User: I'm starting from an antibody Fv, a heavy and a light variable domain, aimed at a DUF222 domain-containing protein from Nocardia.
Target: MAIHVIESLIRSDQTEHCARSVGQGAWVVSWLPGRTVTTEQAVAAVQLAEAVADLTDLARCLSLTPREAIGQAMSDPRPIDTRTPRLESQMRVGSM
Starting binder: VH: QVQLVQSGAEVKKTGSSVKVSCKASGYNFDYAYIHWVRQAPGQALEWMGHFLVFFDDTKYNDKFKGRVTLTVDRSMSTAYMELSSLRSEDTAMYYCKTVVDLDSYWGQGTMVTVSS VL: DIVMTQSPDSLAVSLGERATINCKSSQSLLDSEEKISALTWYQQKPGQPPKLLIYWASTRASGVPDRFSGSGSGTDFTLTISSLQAEDVAVYYCQNDDDDPWTFGQGTKVEIK

Backbone model:
């Protein structure tokens, strides 16, 4: 008895989503069930999963869910007062 | 119009090295999935390894025990296969292969002849 | 390594008759989730690189005539040429296409009887 594994895995340290090869340069992606995709599409799918992970972290900083953050950030920008002081006291002197 | 054009035939002595080039055109090389396959005269095809260009990721057939080095030059859209410590049994036709949109494309082959 | 074994090693078939080539892998090539068997068939004529015929066991590559068909799953696969033509004289190879490592059958030479 032999256990079979199809190998060539596209992975990221930022997400558990990945793509694996199914031969002929085609891939299946962990969040695209039932689809086989090209190498370019597989790369895009893993990159999109990375972007979602980054978004999730940023949304958490604002106490928003990812969906709330996307919905609000996609709305038309509200004018703001650009005279707000810069945070110049946070600049590092030695690295400059 | 995907095309792979390989470097010309080589005649080498045992113990030396050979480097075969494979210039790709007609598609985005950054997403290339390049395989190297050889065929000794009258023999079956033998996989040497692959290069997944976007990640600079390589995988080698352990049969070659580290004698194979696969590299790419993205600016030239070219893949390279180097085989070191050549033996007479390394005499073969060497092919590069890519897959684009569920089709396979092969280079024309590079004959490498190894003699004492 | 997955061993690919073809049968027969050579085959002589009259023009217009059916040619059948078998390929057996030492391990299953089936992806249980996607139901894809990573088995590829190539045709090779003298002095030429291999030409893709069939991938995923049964999917015909672009431009390949309908007389070529692939079947099978898991470990047992078949290439069929339903009506042999003169231009079909070649060596045919099956390949394990799942990247650990790629392995090829020993080839089947098809000739006109």
How does this starting design sit on the target?

Reply: Everything here is computed: the structures are models, and a change in binding means a change in how favorably a structure prediction model rates the interface. Whether any of these designs really binds is unknown. Residues are numbered straight along each chain, not by an antibody scheme.

The heavy chain covers a greasy patch. Its Tyr33 and Leu52 lie against target Trp27, Phe55 reaches target Ile10 and Val43, and Tyr31 rests on target Glu40 and Val43. CDR-H3 runs along target Gln24, where Leu102 bonds through its backbone and Ser104 also forms a hydrogen bond. On the light chain, Asp31 and Glu33 form salt bridges with target Arg20, while Trp56 bonds to the backbone of target Val22.

User: After heavy K59G + light D98V, in CDR-H2 and CDR-L3, is the binder predicted to bind the target more or less avidly?

Reply: Less avidly, it seems, so the starting design remains the best design so far. Heavy Lys59 only grazes target Glu7, while light Asp98 lies against target Ile6. Neither new side chain gets a placement that can be trusted. Valine should suit an isoleucine neighbor, so the contacts don't explain the predicted drop, and the two replacements can't be separated.

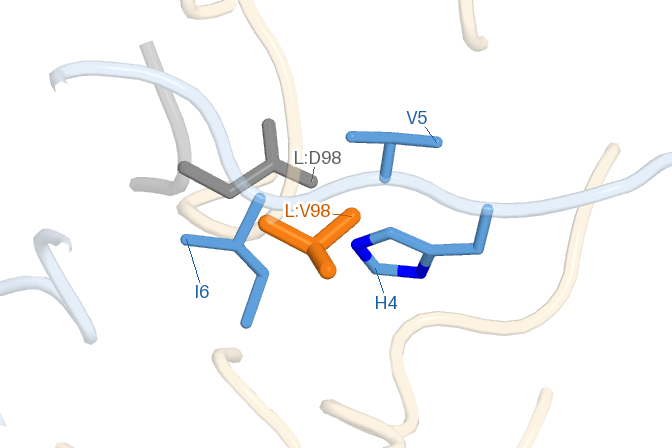
Light D98V near target His4, Val5 and Ile6, with the old side chain in gray, the new one in orange and the target's residues in blue. Throughout, dashed lines are the polar contacts of just the one model drawn; the text follows the consensus of the predictions, so the two can differ.

User: If we make heavy L52H + heavy F55E, both in CDR-H2, do we lose predicted affinity?

Reply: Yes, predicted affinity falls, and the best design so far is unchanged. Leu52 covers target Trp27, and Phe55 sits on target Ile10 and Val43. The model places neither His52 nor Glu55 reliably. A likely reason is polarity: this part of the target is mostly hydrophobic, and glutamate brings a charge to it.

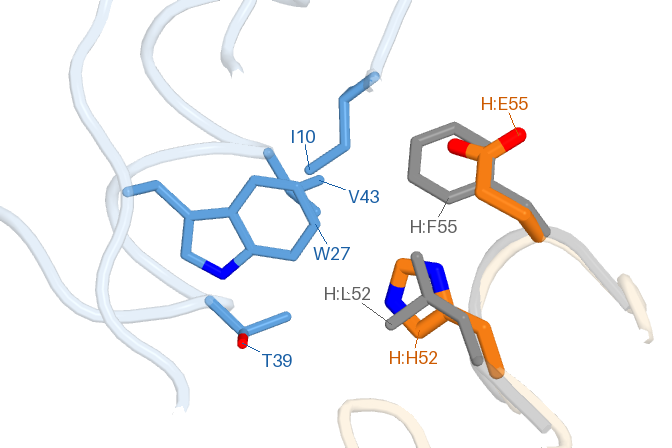
Heavy L52H and F55E beside target Ile10, Trp27, Thr39 and Val43.

User: Should heavy Y31H + heavy V99I + heavy S104G be avoided? That's one replacement in CDR-H1 and two in CDR-H3.

Reply: Yes, predicted binding drops, and the starting design still leads. Tyr31 rests on target Glu40 and Val43, Val99 touches target Gln24 and Gly25, and Ser104 hydrogen-bonds to Gln24. None of the replacements is placed with confidence. Glycine has no side chain to renew the Ser104 bond, which may contribute, but three changes at once leave the blame shared.

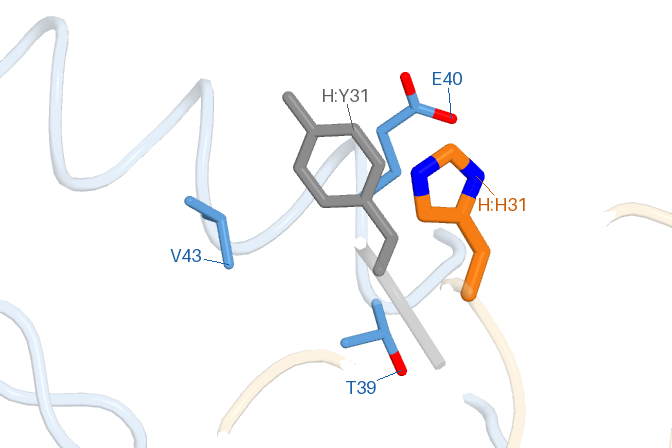
Heavy Y31H facing target Thr39, Glu40 and Val43.

User: After heavy V100D + heavy L102M in CDR-H3, is the binder predicted to bind more or less avidly?

Reply: More avidly, by the prediction, and both replacements carry forward into the best design so far. Residue 100 has no lasting contact with the target before or after. Met102 keeps the backbone hydrogen bond to target Gln24, while its side chain shifts from Gln24 to target Ala26 and Thr36. Elsewhere, heavy Phe54 now meets target Ile3 and heavy Asp57 meets target Val5. The predicted gain may reflect this wider contact, but it belongs to the pair.

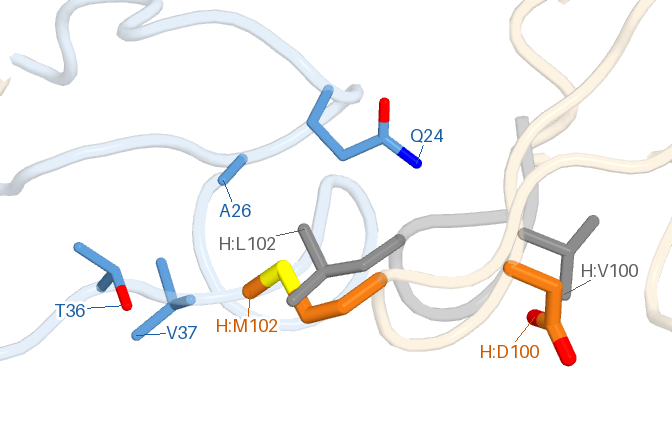
Heavy V100D and L102M near target Gln24, Ala26, Thr36 and Val37.

User: If we make heavy L52F + heavy F54Y in CDR-H2, do we lose predicted affinity?

Reply: Yes, and the predicted loss is large, so the best design so far keeps Leu52 and Phe54. Leu52 lies on target Trp27, and Phe54 touches target Met1, Ile3 and Val43. Both replacements are aromatic, yet neither settles into a dependable position. Phenylalanine is bulkier than leucine and may fit poorly, though this round can't say which change matters.

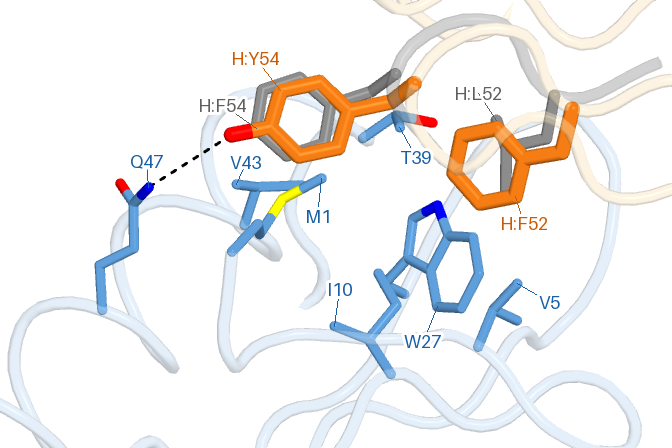
Heavy L52F and F54Y among target Met1, Val5, Ile10, Trp27, Thr39, Val43 and Gln47.

User: Should heavy Y31N + light Y55R be avoided? The first is in CDR-H1, the second in the light framework.

Reply: Yes, predicted binding drops far, and neither is kept. Heavy Tyr31 rests on target Glu40 and Val43, and light Tyr55 lies against target Gln24. With both replaced, the model gives no reliable position for either new residue. Both changes remove an aromatic ring from the interface, a plausible shared cause.

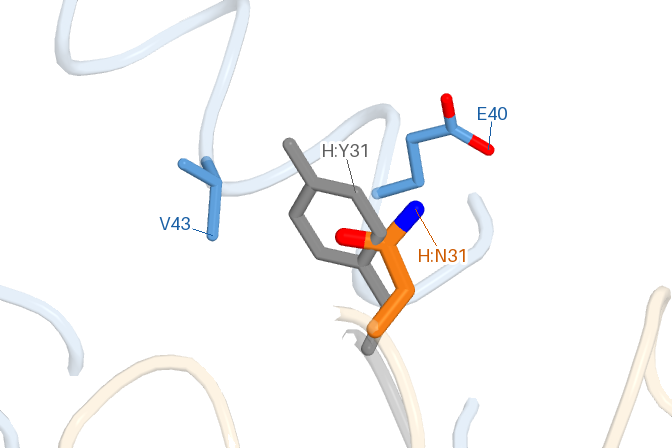
Heavy Y31N next to target Glu40 and Val43.

User: After heavy Y31H + heavy F55L, is the binder predicted to bind more or less avidly?

Reply: Far less avidly, according to the prediction, and the best design so far stands. Tyr31 again sits on target Glu40 and Val43. Phe55 now has a broad footprint over target Ile3, His4, Val5, Ile10 and Val43. Neither His31 nor Leu55 is placed convincingly. Leucine is still hydrophobic, so losing the flat ring may matter at 55, but His31 could be just as responsible.

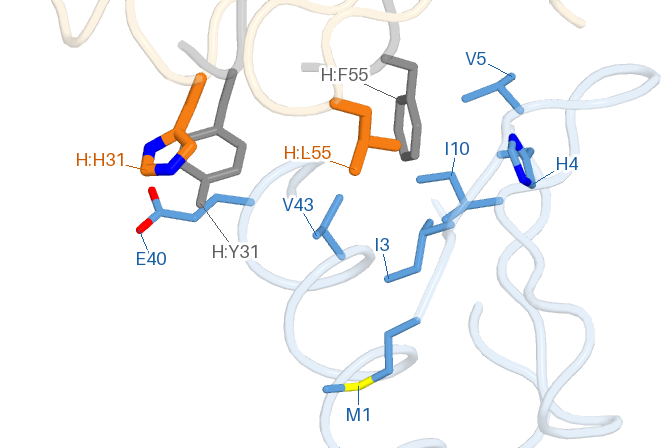
Heavy Y31H and F55L over target Met1, Ile3, His4, Val5, Ile10, Glu40 and Val43.

User: If we make heavy V99A + heavy D101N + light A38L, in CDR-H3 and CDR-L1, do we lose predicted affinity?

Reply: No, we're predicted to gain it, and all three join the best design so far. Asp101 merely brushes target Thr38. Asn101 hydrogen-bonds to target Thr36 and, backbone to backbone, to target Gly25, while lying along Thr36, Val37 and Thr38. Leu38 covers target Val22 better than alanine did, and Ala99 still touches target Gln24. Heavy Ser104 loses its bond to Gln24, but heavy Lys97 gains one. The richer contacts of Asn101 are a likely contributor, not an isolated cause.

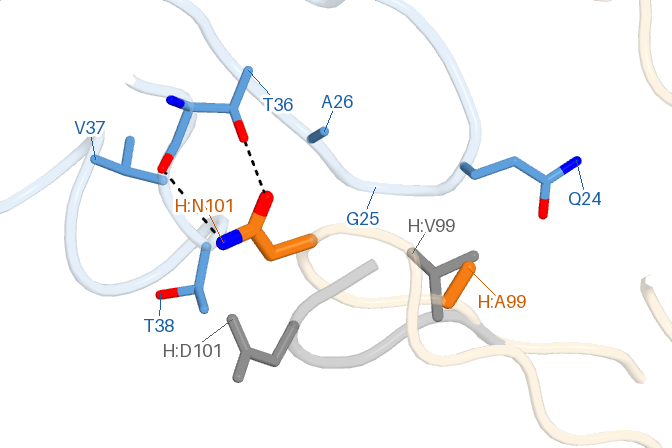
Heavy V99A and D101N along target Gln24, Gly25, Ala26, Thr36, Val37 and Thr38.

User: Should heavy Y33K + heavy F55I be avoided?

Reply: Yes, predicted binding falls sharply, so both are dropped. Tyr33 loses its place on target Trp27, and residue 55 loses its whole hydrophobic footprint. Neither Lys33 nor Ile55 makes a lasting contact. Heavy Leu52 also comes away from Trp27, and heavy Asp57 from target Val5. A charged lysine is probably a poor substitute for an aromatic ring beside tryptophan, though Ile55 shares the blame.

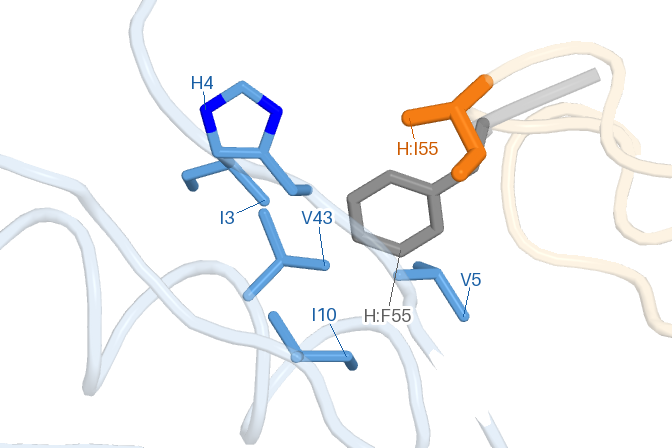
Heavy F55I near target Ile3, His4, Val5, Ile10 and Val43.

User: After heavy F54Y + heavy D57N in CDR-H2, is the binder predicted to bind more or less avidly?

Reply: Apparently neither; predicted binding looks about the same, and the best design so far keeps Phe54 and Asp57. Tyr54 holds the contacts with target Ile3 and Val43 and adds a hydrogen bond to target Gln47. Asn57 stays against target Val5, as aspartate did. The preserved contacts fit a neutral result, although the extra bond brings no visible benefit.

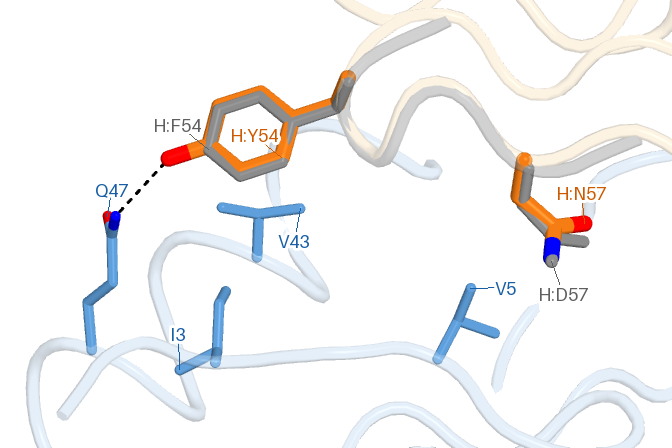
Heavy F54Y and D57N near target Ile3, Val5, Val43 and Gln47.

User: If we make heavy K59H + heavy D100E, do we lose predicted affinity?

Reply: Yes, a great deal by the prediction, and neither is carried forward. Residue 59 makes no lasting contact either way. Asp100, however, now lies against target Thr38, and its side chain hydrogen-bonds to the backbone of target Thr39. Glu100 loses that bond and only skims target Gln24 and Thr38. The charge is the same, so the longer side chain may be the problem.

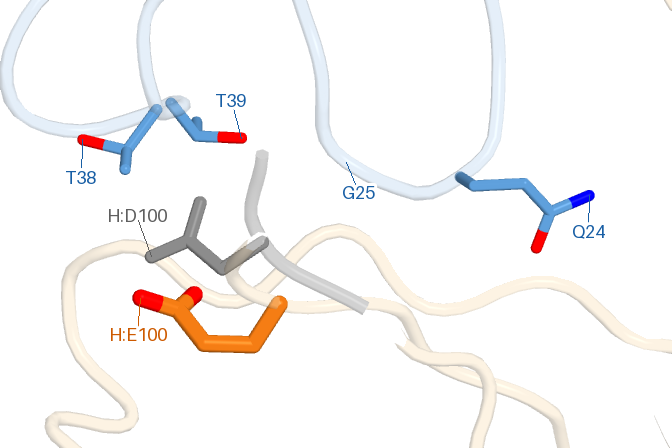
Heavy D100E by target Gln24, Gly25, Thr38 and Thr39.

User: Should heavy F55L + light E34R be avoided?

Reply: Yes, predicted binding is far weaker, and the best design so far doesn't change. Phe55 spans target Ile3, His4, Val5, Ile10 and Val43, while light Glu34 lies against target Val28. Neither replacement has a position to rely on. Arg34 also puts a positive charge in the loop that faces target Arg20, a plausible source of repulsion, but its effect can't be split from that of Leu55.

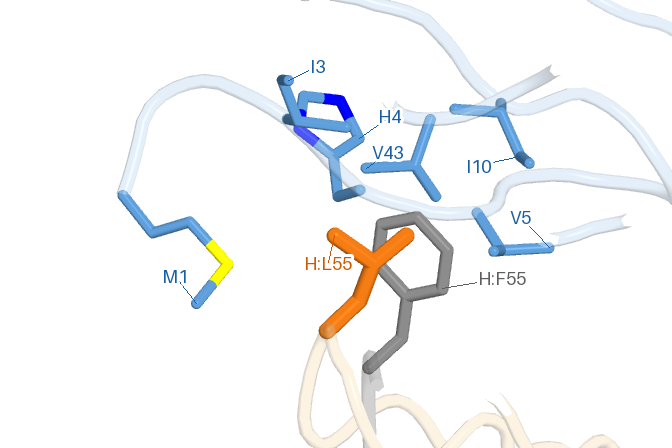
Heavy F55L above target Met1, Ile3, His4, Val5, Ile10 and Val43.

User: After heavy K59S + heavy D100Q + light E34Q, is the binder predicted to bind more or less avidly?

Reply: Much less avidly, by the prediction, and all three are set aside. Lys59 has no lasting contact to lose. Asp100 has its hydrogen bond to the backbone of target Thr39, and light Glu34 has its contact with target Val28. None of the new residues is confidently placed. Glutamine, like glutamate, is longer than aspartate, so length may again count against position 100, but the round doesn't isolate it.

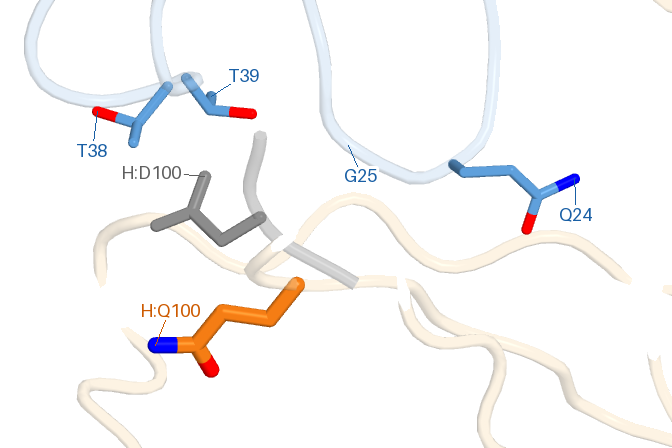
Heavy D100Q by target Gln24, Gly25, Thr38 and Thr39.

User: If we make heavy L52F + light E34Y, do we lose predicted affinity?

Reply: Yes, heavily, by the prediction, so Leu52 and Glu34 stay. Phe52 keeps Leu52's contacts with target Val5 and Trp27 and adds target Ile10 and Thr39. Tyr34 stays on target Val28 and also touches target Arg20. Yet heavy Tyr31 loses target Thr39, and heavy Asp100 loses both Thr38 and its bond to Thr39. The bulk of Phe52 may disturb these neighbors, though Tyr34 changed too.

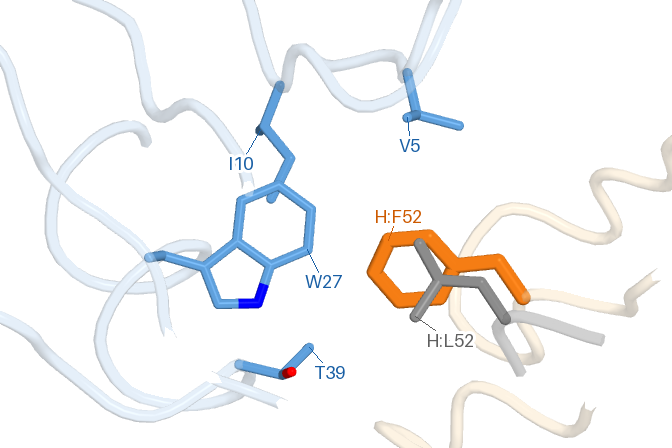
Heavy L52F among target Val5, Ile10, Trp27 and Thr39.

User: Should heavy M102L + heavy S104V be avoided? The first restores the starting leucine.

Reply: No, the pair is predicted to boost binding, and the best design so far now includes both. Leu102 keeps the backbone-to-backbone hydrogen bond with target Gln24 and its contact with target Ala26. Ser104 hardly met Gln24, whereas Val104 lies against it. Light Thr40 also gains a hydrogen bond to Gln24. Valine's larger side chain may help at 104, but the predicted gain belongs to the pair.

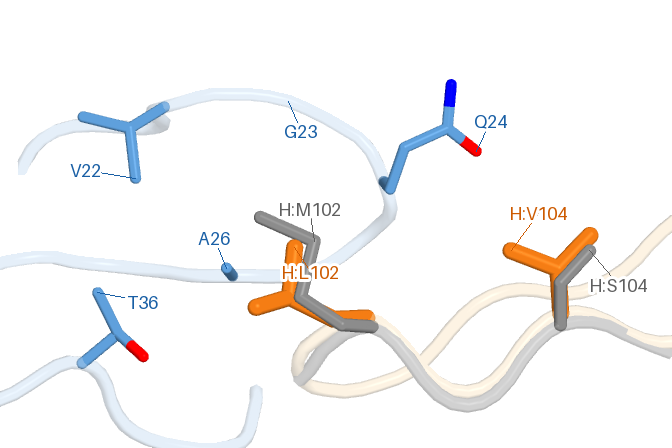
Heavy M102L and S104V near target Val22, Gly23, Gln24, Ala26 and Thr36.

User: After heavy L52F + heavy F54Y, tried again on this newer design, is the binder predicted to bind more or less avidly?

Reply: Far less avidly, the prediction says, so Leu52 and Phe54 are retained. Phe52 touches target Val5, Ile10, Trp27 and Thr39, more than leucine did. Tyr54 gives up target Ile3 but bonds to target Gln47. Heavy Asn101 loses its contact with Thr36. These contacts don't account for so large a predicted drop. Since Tyr54 was neutral alongside Asn57, suspicion falls on Phe52, without proof.

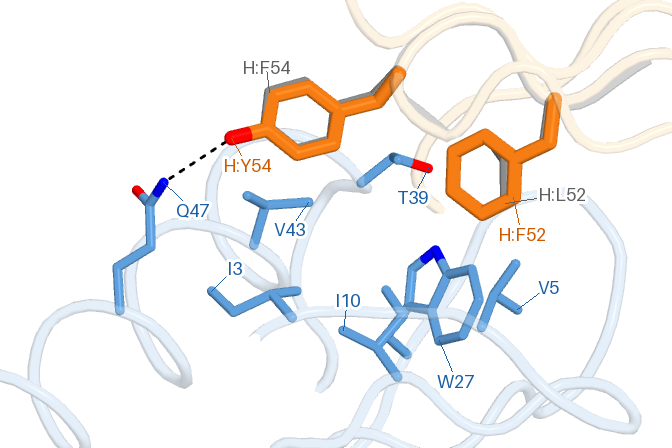
Heavy L52F and F54Y among target Ile3, Val5, Ile10, Trp27, Thr39, Val43 and Gln47.

User: Which design is the overall best?

Reply: The one that took in heavy M102L + S104V. It is predicted to bind far better than the starting design, with moderate confidence in its interface. It differs from the start by heavy V99A, V100D, D101N and S104V, plus light A38L.
Final binder: VH: QVQLVQSGAEVKKTGSSVKVSCKASGYNFDYAYIHWVRQAPGQALEWMGHFLVFFDDTKYNDKFKGRVTLTVDRSMSTAYMELSSLRSEDTAMYYCKTADNLDVYWGQGTMVTVSS VL: DIVMTQSPDSLAVSLGERATINCKSSQSLLDSEEKISLLTWYQQKPGQPPKLLIYWASTRASGVPDRFSGSGSGTDFTLTISSLQAEDVAVYYCQNDDDDPWTFGQGTKVEIK

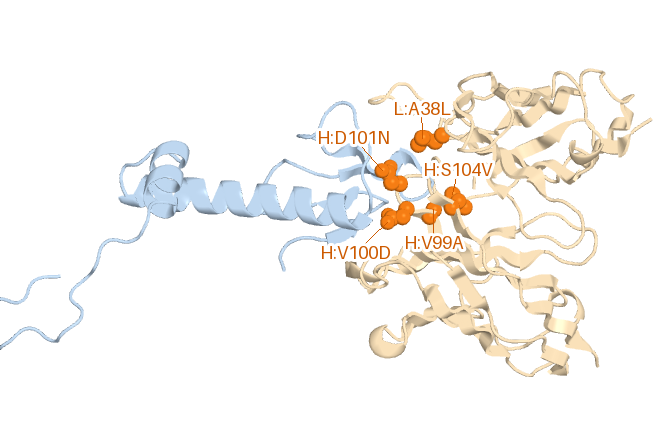
The whole final complex, with the target in pale blue, the binder in pale orange and the side chains that differ from the start as orange spheres.

User: So what does this target want from a binder?

Reply: The predictions favor a hydrophobic heavy-chain surface over target Trp27, Ile10, Val5 and Val43. Tyr33 and Leu52 serve Trp27, and Phe55 spans the rest. Every round that replaced Leu52 or Phe55 was predicted to do worse, even with other hydrophobic residues, though always alongside another change. Tyr31 also looks worth keeping, since histidine and asparagine appeared only in losing combinations. Position 54 seems more forgiving: tyrosine was neutral together with D57N.

In CDR-H3, the predictions favor a short acid at 100, where the longer Glu and Gln came with large losses, and asparagine at 101 to bond around target Thr36. Leucine or methionine can serve at 102, where the backbone bond to Gln24 persists, and valine at 104 came with a predicted gain.

On the light chain, acidic Asp31, Glu33 and Glu34 suit target Arg20, and Leu38 suits Val22. Arginine, glutamine and tyrosine at 34 all appeared in designs predicted to be much weaker, so glutamate is the safer choice. Heavy Lys59 makes no lasting contact in the final design, and its replacements were never tested alone, so its role stays open.

Above all, the predictions advise against putting charge into the hydrophobic patch, and against assuming that a bulkier side chain with more contacts improves predicted binding.